The target is a DNA-binding transcriptional regulator of the XRE family, from Bacillales.

Target sequence: MVEMDNVLLICNLRELLSRKNISANKLSHDINERRSTINDLINNKQMDKRQIPARLIAKICIYLDVSPSDLFEIGYNIEKMKNITD

Starting antibody Fv, numbered sequentially along each chain: VH: QVQLQQSGPRLVRPSQTLSLTCAISGDSVSNSIFYWSWIRQSPSRGLEWLGRTRYFSRWKNKYAVSVESRITVNPDTSRNQFTLQLNSVTPEDTALYYCARLLLITLGQFLILYWGQGTLVTVSS VL: QSALTQPASVSGSPGQSITISCTGTSSNIGDGDYVHWYQQHPDKAPKVLLYEDSKRASGVSSRFSGSKSGNTASLTISGLQAEDQADYHCQSGDDGNRPVFGGGTKLTVL

Structure prediction before any mutation:
């Protein structure tokens, strides 16, 4: 069993941008968001404590023509999972 | 203790479909924590990840670009197993095939936690 | 997808230290992506040895250590023993978070 403190949201934005040949810079400009905000999602920075605004999710999904379930997956912080490599 | 037990034919003729089965004990194929994958190993290309399936609300699959037009990974909850189906095989598909249990971890990477015993599949006339 | 480069073979004598490299690019290893290491004895499936660059799997001797600098991850085995003779594989991910492996390194203990 995994503890709820071990769950993470993992963002697939890097792959989605690559498949559609859209730069992070173009995305940030076209949806009026900061480059740093977009780059942090691309690189999955601090996803154990990051809060992602709902409107940002909606803007990305509409712009890329994807559903939220295409944008995200559930992953885990292995450091807190006991005996996982047994 | 989790165990992955593989089965399937060891010789497949060119243009036919390669089918392998991975039976799971000690865990459920529908356990949403883990991904279930096929990986193959050949002298010329080393280890090569082929594809995965995961149940989370529904089944979602992803495949390696090199095989995505020919591959299907199918879970079977009633038998607690998952299968590899690779269509239109050529001798380049000759390899040692493994099933595996994977975990999606920080930074969006996968860690391969457990491997089946391996099945050597030869594709030849 | 990005290739990870490992030497095809490395050898050492019992008691020595050896290092196996795994070189990627500035867009994967150099951008901070984790590297995992798998040990594979002859006729056996690989098993996790190190994960997240340097963390040892359960039961793995402290003789095995990992590090990463620039575009290169390294596996170091100190106090080399006959049982360490195996193939070693590094693994990271591509832009789609698909597992990507190095070509593997055969370690021979002389």
């Amino acid at each position: 069993m995994v503890e709820m403190d071990n769950v993470l949201l993992i963002c697939n934005l890097r792959e989605l941008l690559s498949r559609k040949n859209i730069s992070a810079n173009k995305l940030s400009h076209d949806i009026n968001e900061r480059r740093s905000t977009i780059n942090d999602l691309i690189n999955n920075k601090q996803m154990d404590k990051r809060q992602i605004p709902a409107r940002l999710i909606a803007k990305i999904c509409i712009y890329l023509d994807v559903s939220p379930s295409d944008l995200f997956e559930i992953g885990y912080n292995i450091e807190k999972m006991k005996n996982i490599t047994d | 203790q989790v165990q992955l037990q593989q089965s399937g034919p060891r010789l497949v003729r060119p243009s036919q479909t390669l089918s392998l089965t991975c039976a799971i004990s000690g865990d459920s194929v529908s356990n949403s924590i883990f991904y279930w994958s096929w990986i193959r190993q050949s002298p010329s290309r080393g280890l090569e990840w082929l594809g995965r399936t995961r149940y989370f609300s529904r089944w979602k699959n992803k495949y390696a670009v090199s095989v995505e037009s020919r591959i299907t990974v199918n879970p079977d909850t009633s038998r607690n197993q998952f299968t590899l189906q690779l269509n239109s095989v050529t001798p380049e598909d000759t390899a040692l095939y493994y099933c595996a249990r994977l975990l999606l971890i920080t930074l969006g990477q996968f860690l391969i936690l457990y491997w089946g015993q391996g099945t050597l599949v030869t594709v030849s006339s | 997808q990005s290739a990870l480069t490992q030497p095809a073979s490395v050898s050492g004598s019992p008691g020595q230290s050896i290092t196996i490299s795994c070189t990627g690019t500035s867009s994967n290893i150099g951008d901070g992506d984790y590297v995992h290491w798998y040990q594979q004895h002859p006729d056996k499936a690989p098993k996790v040895l190190l994960y997240e660059d340097s963390k040892r799997a359960s039961g793995v001797s402290s003789r095995f250590s990992g590090s990463k600098s620039g575009n290169t991850a390294s596996l170091t085995i100190s106090g080399l023993q006959a049982e360490d003779q195996a193939d070693y594989h590094c693994q990271s991910g591509d832009d789609g978070n698909r597992p990507v492996f190095g070509g593997g390194t055969k370690l021979t203990v002389l």

All structures and binding effects here are computed predictions, not experimental measurements.

## Step 1: Heavy-chain L111V and Y114P

Heavy-chain Leu111 grazes target Ile78, and heavy-chain Tyr114 grazes target Asp86. Introduce L111V and Y114P, and what you get is essentially no shift in predicted binding. The valine rests against Ile78, while the proline has no lasting contact. Either both swaps matter little or they cancel, and the starting design stays.

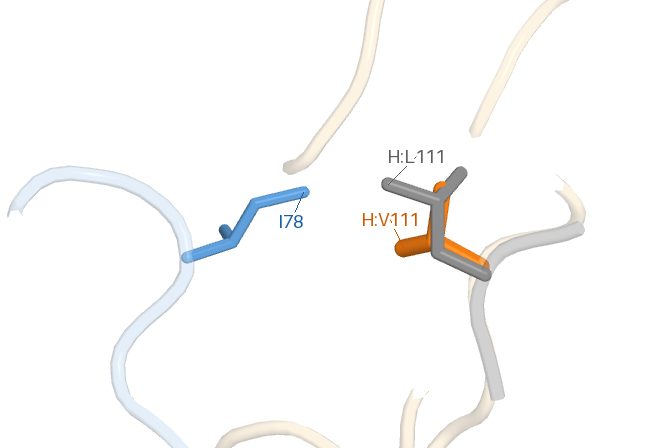
Heavy-chain L111V near target Ile78, with the old side chain gray, the new one orange and the target blue. Throughout, dashed lines are the polar contacts of just the one model drawn; the text counts only contacts that most of the models share.

## Step 2: Light-chain G96N

Light-chain Gly96, which brushes target Glu15, becomes asparagine. The predicted verdict is an impaired binder, so G96N is dropped. The asparagine presses against Glu15, and light-chain Arg98 loses its salt bridge to that glutamate. Adding a side chain here may displace a more useful charge pair.

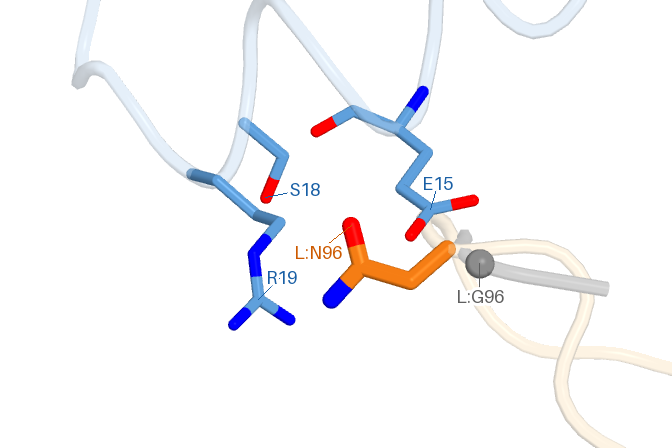
Light-chain G96N with target Glu15, Ser18 and Arg19.

## Step 3: Heavy-chain Y35D

Heavy-chain Tyr35 hydrogen-bonds to target Glu73. The Y35D variant's engagement with the target is expected to remain steady, and the tyrosine stays. Aspartate makes no stable contact, which suggests that the hydrogen bond is dispensable.

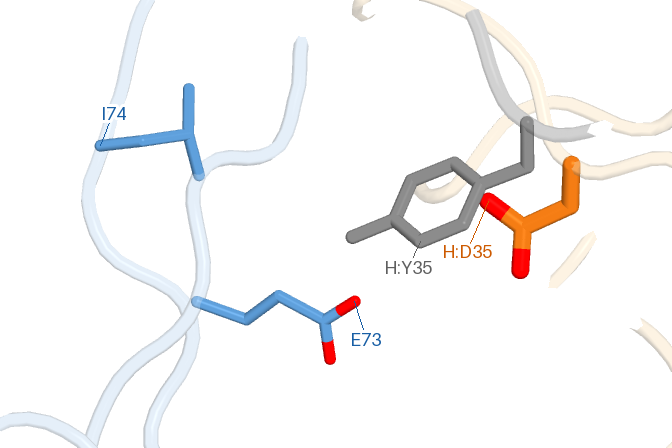
Heavy-chain Y35D with target Glu73 and Ile74.

## Step 4: Heavy-chain S32R

Heavy-chain Ser32, in CDR-H1, only just reaches target Tyr76. In this model, S32R appears to leave the binder better at binding the target, making it the best design so far. The arginine forms a salt bridge with target Glu3, and heavy-chain Ile33 shifts from target Val2 to Glu3. A long, positive side chain probably helps by reaching an acid that serine cannot.

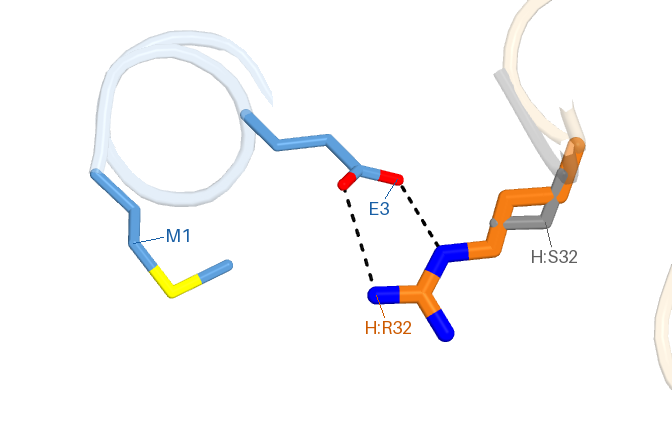
Heavy-chain S32R with target Met1 and Glu3.

## Step 5: Heavy-chain R32L

R32L replaces the heavy-chain arginine paired with target Glu3. On assessment, the binder is predicted to underperform the best design so far by a wide margin. Leucine merely skims target Tyr76, and both the salt bridge and heavy-chain Ile33's contact with Glu3 disappear. Hydrophobic bulk seems no substitute for charge, so arginine stays.

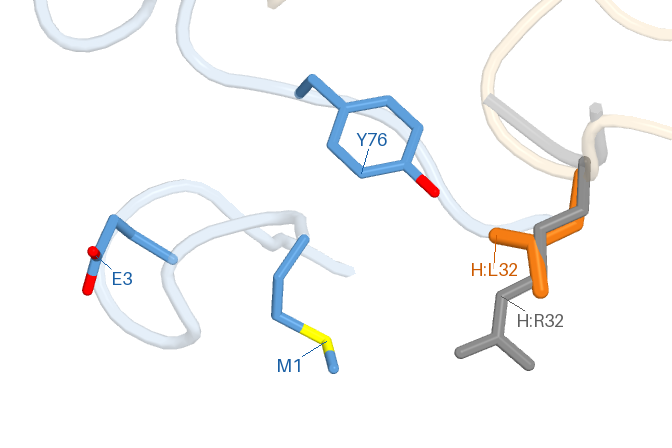
Heavy-chain R32L with target Met1, Glu3 and Tyr76.

## Step 6: Light-chain D95S

Light-chain Asp95, in CDR-L3, lies against target Arg14 and shares a backbone hydrogen bond with target Glu15. The D95S variant's predicted affinity stays about level with the best design so far, and the swap is not kept. Serine makes only glancing contacts, but light-chain Asp33 gains a salt bridge to Arg14, which may compensate.

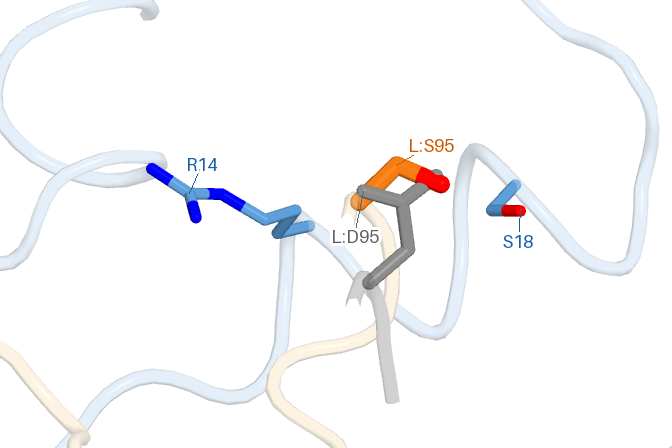
Light-chain D95S with target Arg14 and Ser18.

## Step 7: Heavy-chain L104I and light-chain G96H

Heavy-chain Leu104, in CDR-H3, nestles against target Ile10 and Gly75 and bonds backbone to backbone with target Tyr76. Light-chain Gly96 brushes target Glu15. Introduce L104I and G96H, and what you get is a large decline in predicted binding, so neither is kept.

Isoleucine retains Ile10 and the backbone bond but trades Gly75 for target Glu73. Histidine leans on target Glu15 and Arg19. Branching near the backbone may fit the target's strand poorly, and step 2 already cautions against enlarging Gly96, but the two effects cannot be separated.

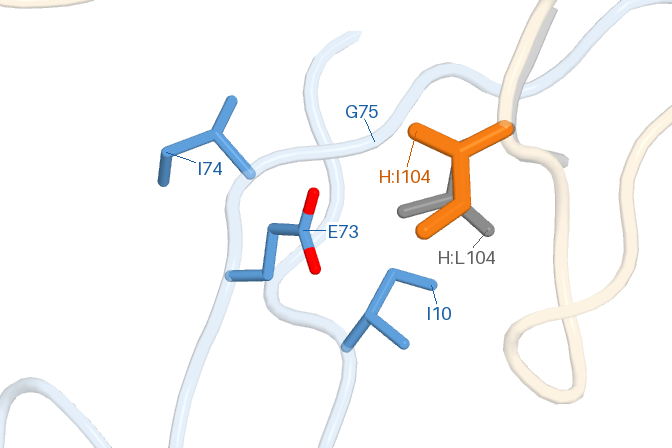
Heavy-chain L104I with target Ile10, Glu73, Ile74 and Gly75.

## Step 8: Heavy-chain R32S and light-chain D95S

Serines replace heavy-chain Arg32, the partner of target Glu3, and light-chain Asp95, which contacts target Arg14 and Glu15. The computed verdict is an impaired binder, and the pair is dropped. Light-chain Ser95 touches Arg14 and hydrogen-bonds to target Ser18, while the Glu3 bridge vanishes. Since D95S alone is neutral, losing the arginine is the likely cause.

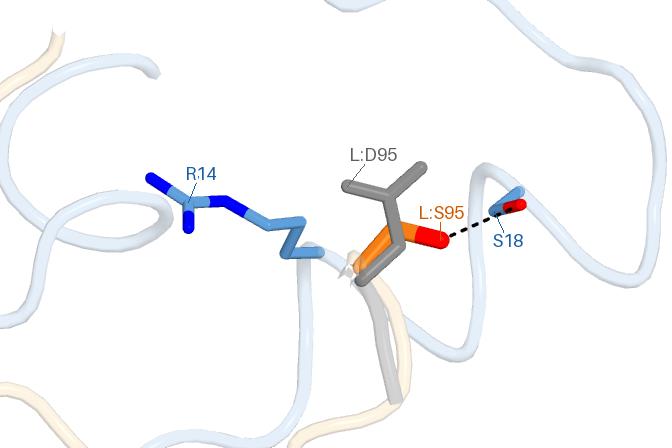
Light-chain D95S beside target Arg14 and Ser18.

## Step 9: Heavy-chain L107G and light-chain G93R

Heavy-chain Leu107 lightly touches target Ile10, Asn43 and Asn44, while light-chain Gly93 has no regular partner. With L107G and G93R, engagement with the target is predicted to intensify, and both swaps join the best design so far.

The new glycine still grazes both asparagines, and the arginine lies against target Arg14 despite their like charges. Elsewhere, light-chain Ser27 gains a backbone hydrogen bond to Arg14, and heavy-chain Leu103 and Leu104 pick up target Met81 and Glu73, though other contacts lapse. The loops may settle more favorably, but neither swap can take the credit alone.

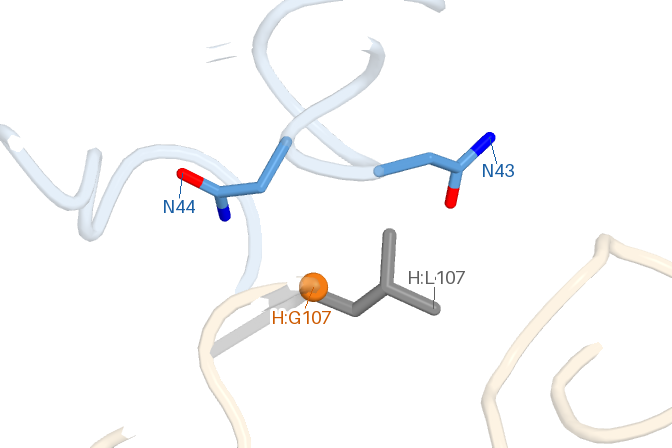
Heavy-chain L107G with target Asn43 and Asn44.

## Step 10: Heavy-chain Y114K and light-chain D95N

Heavy-chain Tyr114 now hydrogen-bonds to the backbone of target Asn83, Ile84 and Asp86, and light-chain Asp95 contacts target Glu15 and Ser18. In this model, Y114K with D95N appears to leave the binder no better or worse, and neither is adopted. Lysine holds none of the tyrosine's contacts, and asparagine keeps only Ser18. The lost bonds may contribute little, perhaps because the target's tail is flexible.

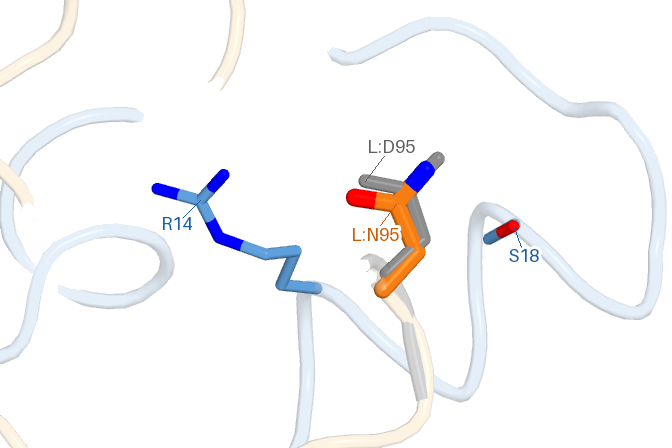
Light-chain D95N with target Arg14 and Ser18.

## Step 11: Light-chain D53N and P99L

Neither light-chain Asp53, in CDR-L2, nor Pro99, in CDR-L3, consistently touches the target. Assessed with D53N and P99L, the binder is predicted to outperform the best design so far, and both swaps carry forward. The new residues also lack steady partners, so contacts do not explain the gain.

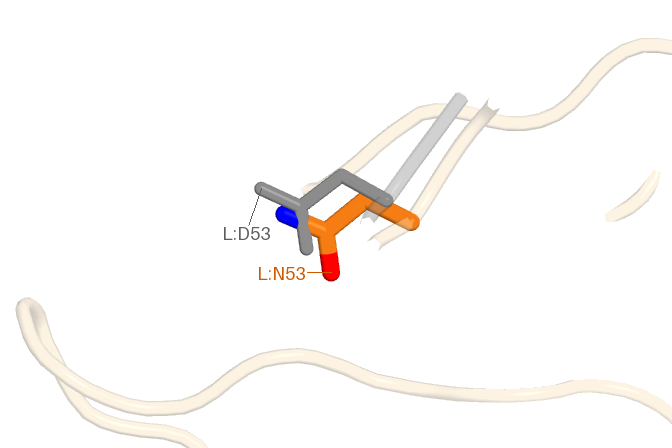
Light-chain D53N, with no target residue near enough to draw.

## Step 12: Heavy-chain F34W and light-chain G32S

Heavy-chain Phe34 rests on target Ile84, and light-chain Gly32 skims target Asn43. With F34W and G32S, computed affinity stays roughly level with the best design so far, which stands. Tryptophan keeps the Ile84 contact, and serine meets Asn43 more fully. A larger ring seems to offer little extra.

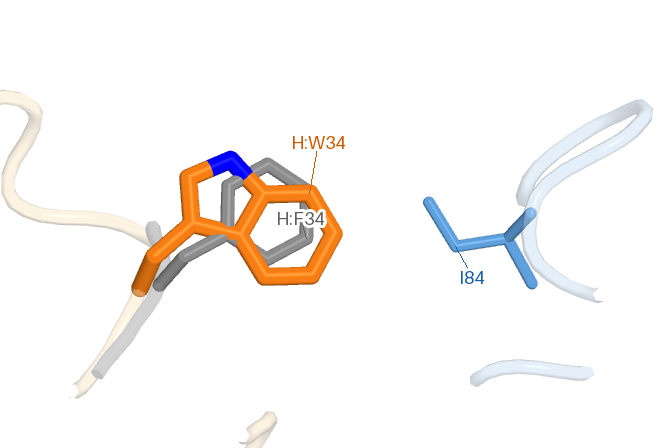
Heavy-chain F34W with target Ile84.

## Step 13: Heavy-chain R32S and T106P

Heavy-chain Arg32 pairs with target Glu3, while heavy-chain Thr106 grazes target Leu8, Tyr76 and Asn77. Introduce R32S and T106P, and what you get is a steep decline in modelled binding, so both are discarded. Proline fits against Leu8 and Asn77, but the Glu3 bridge is gone. That loss probably hurts again, and the rigid proline may add to it.

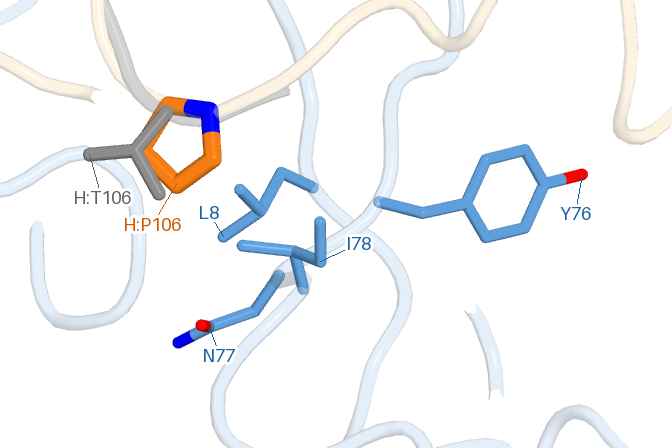
Heavy-chain T106P with target Leu8, Tyr76, Asn77 and Ile78.

## Step 14: Heavy-chain F34Y and light-chain D33T

F34Y alters the heavy-chain ring on target Ile84, and D33T removes a light-chain acid paired with target Arg14. The predicted verdict is an equivalent binder, and neither swap is retained. Tyrosine only brushes target Met81, Ile84 and Thr85, and threonine has no lasting contact. Light-chain Asp95 regains its backbone bond with target Glu15, possibly offsetting the losses.

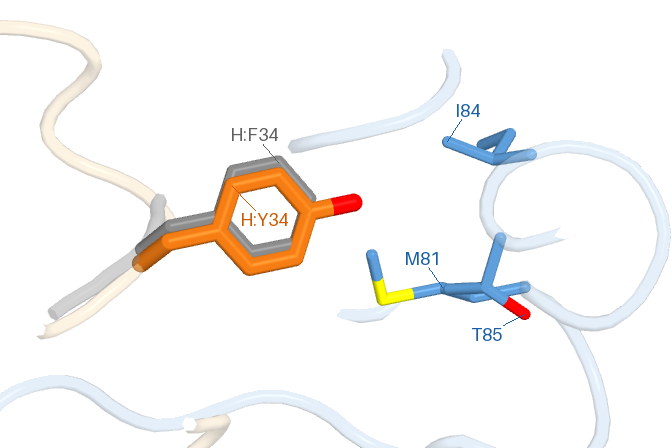
Heavy-chain F34Y with target Met81, Ile84 and Thr85.

## Step 15: Heavy-chain Y35K

Heavy-chain Tyr35 still hydrogen-bonds to target Glu73. The Y35K variant's engagement with the target is predicted to fade, so tyrosine remains. Lysine forms a salt bridge with Glu73, but heavy-chain Arg32 loses target Glu3, and heavy-chain Arg54 loses the backbone of target Ile74. Because Y35D is tolerated, the cost probably comes from lysine disturbing its neighbors rather than from removing tyrosine.

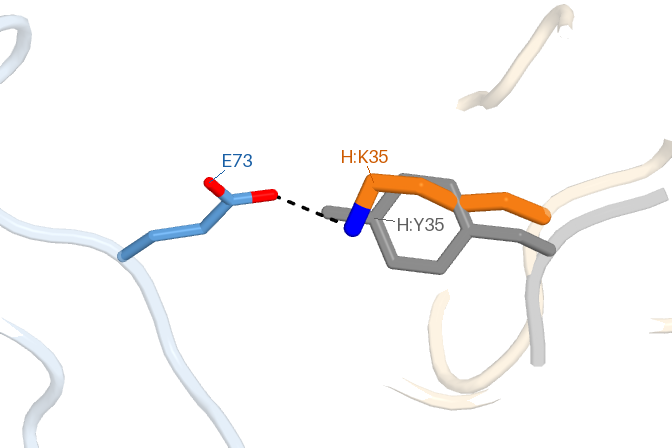
Heavy-chain Y35K with target Glu73.

## The resulting design and the target's preferences

The best design overall carries heavy-chain S32R and L107G with light-chain D53N, G93R and P99L, and it is predicted to bind far better than the start.

Final sequence: VH: QVQLQQSGPRLVRPSQTLSLTCAISGDSVSNRIFYWSWIRQSPSRGLEWLGRTRYFSRWKNKYAVSVESRITVNPDTSRNQFTLQLNSVTPEDTALYYCARLLLITGGQFLILYWGQGTLVTVSS VL: QSALTQPASVSGSPGQSITISCTGTSSNIGDGDYVHWYQQHPDKAPKVLLYENSKRASGVSSRFSGSKSGNTASLTISGLQAEDQADYHCQSRDDGNRLVFGGGTKLTVL

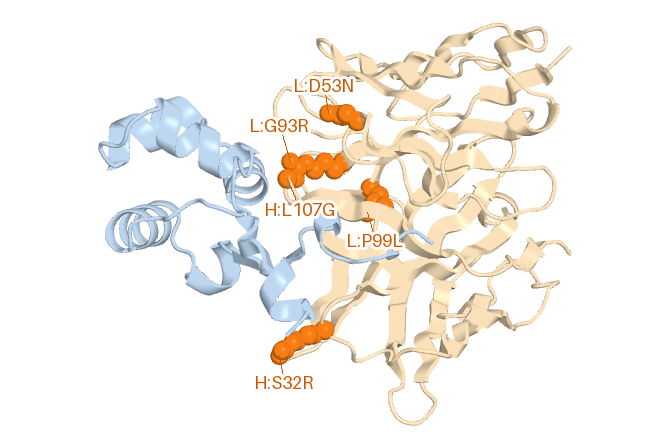
The final complex, with the target pale blue, the binder pale orange and side chains that differ from the start as orange spheres.

Most clearly, the predictions favor a long, positive side chain at heavy-chain position 32, where arginine pairs with target Glu3. Hydrophobic heavy-chain Ile33, Leu103 and Leu104 cover the target's strands around Ile10, Gly75 and Tyr76, while heavy-chain position 34, beside target Ile84, appears to accept several aromatic rings. Heavy-chain Lys62 and light-chain Lys55 pair with target Glu15 and Glu79, although no swap tests them.

The predictions also favor heavy-chain Gly107 with light-chain Arg93, and light-chain Asn53 with Leu99, each supported only as a pair. They argue for keeping light-chain position 96 a glycine, avoiding lysine at heavy-chain position 35, and treating heavy-chain L104I and T106P with caution. On this target, a new contact seems a poor bargain when it costs an arginine's salt bridge to Glu3 or Glu15.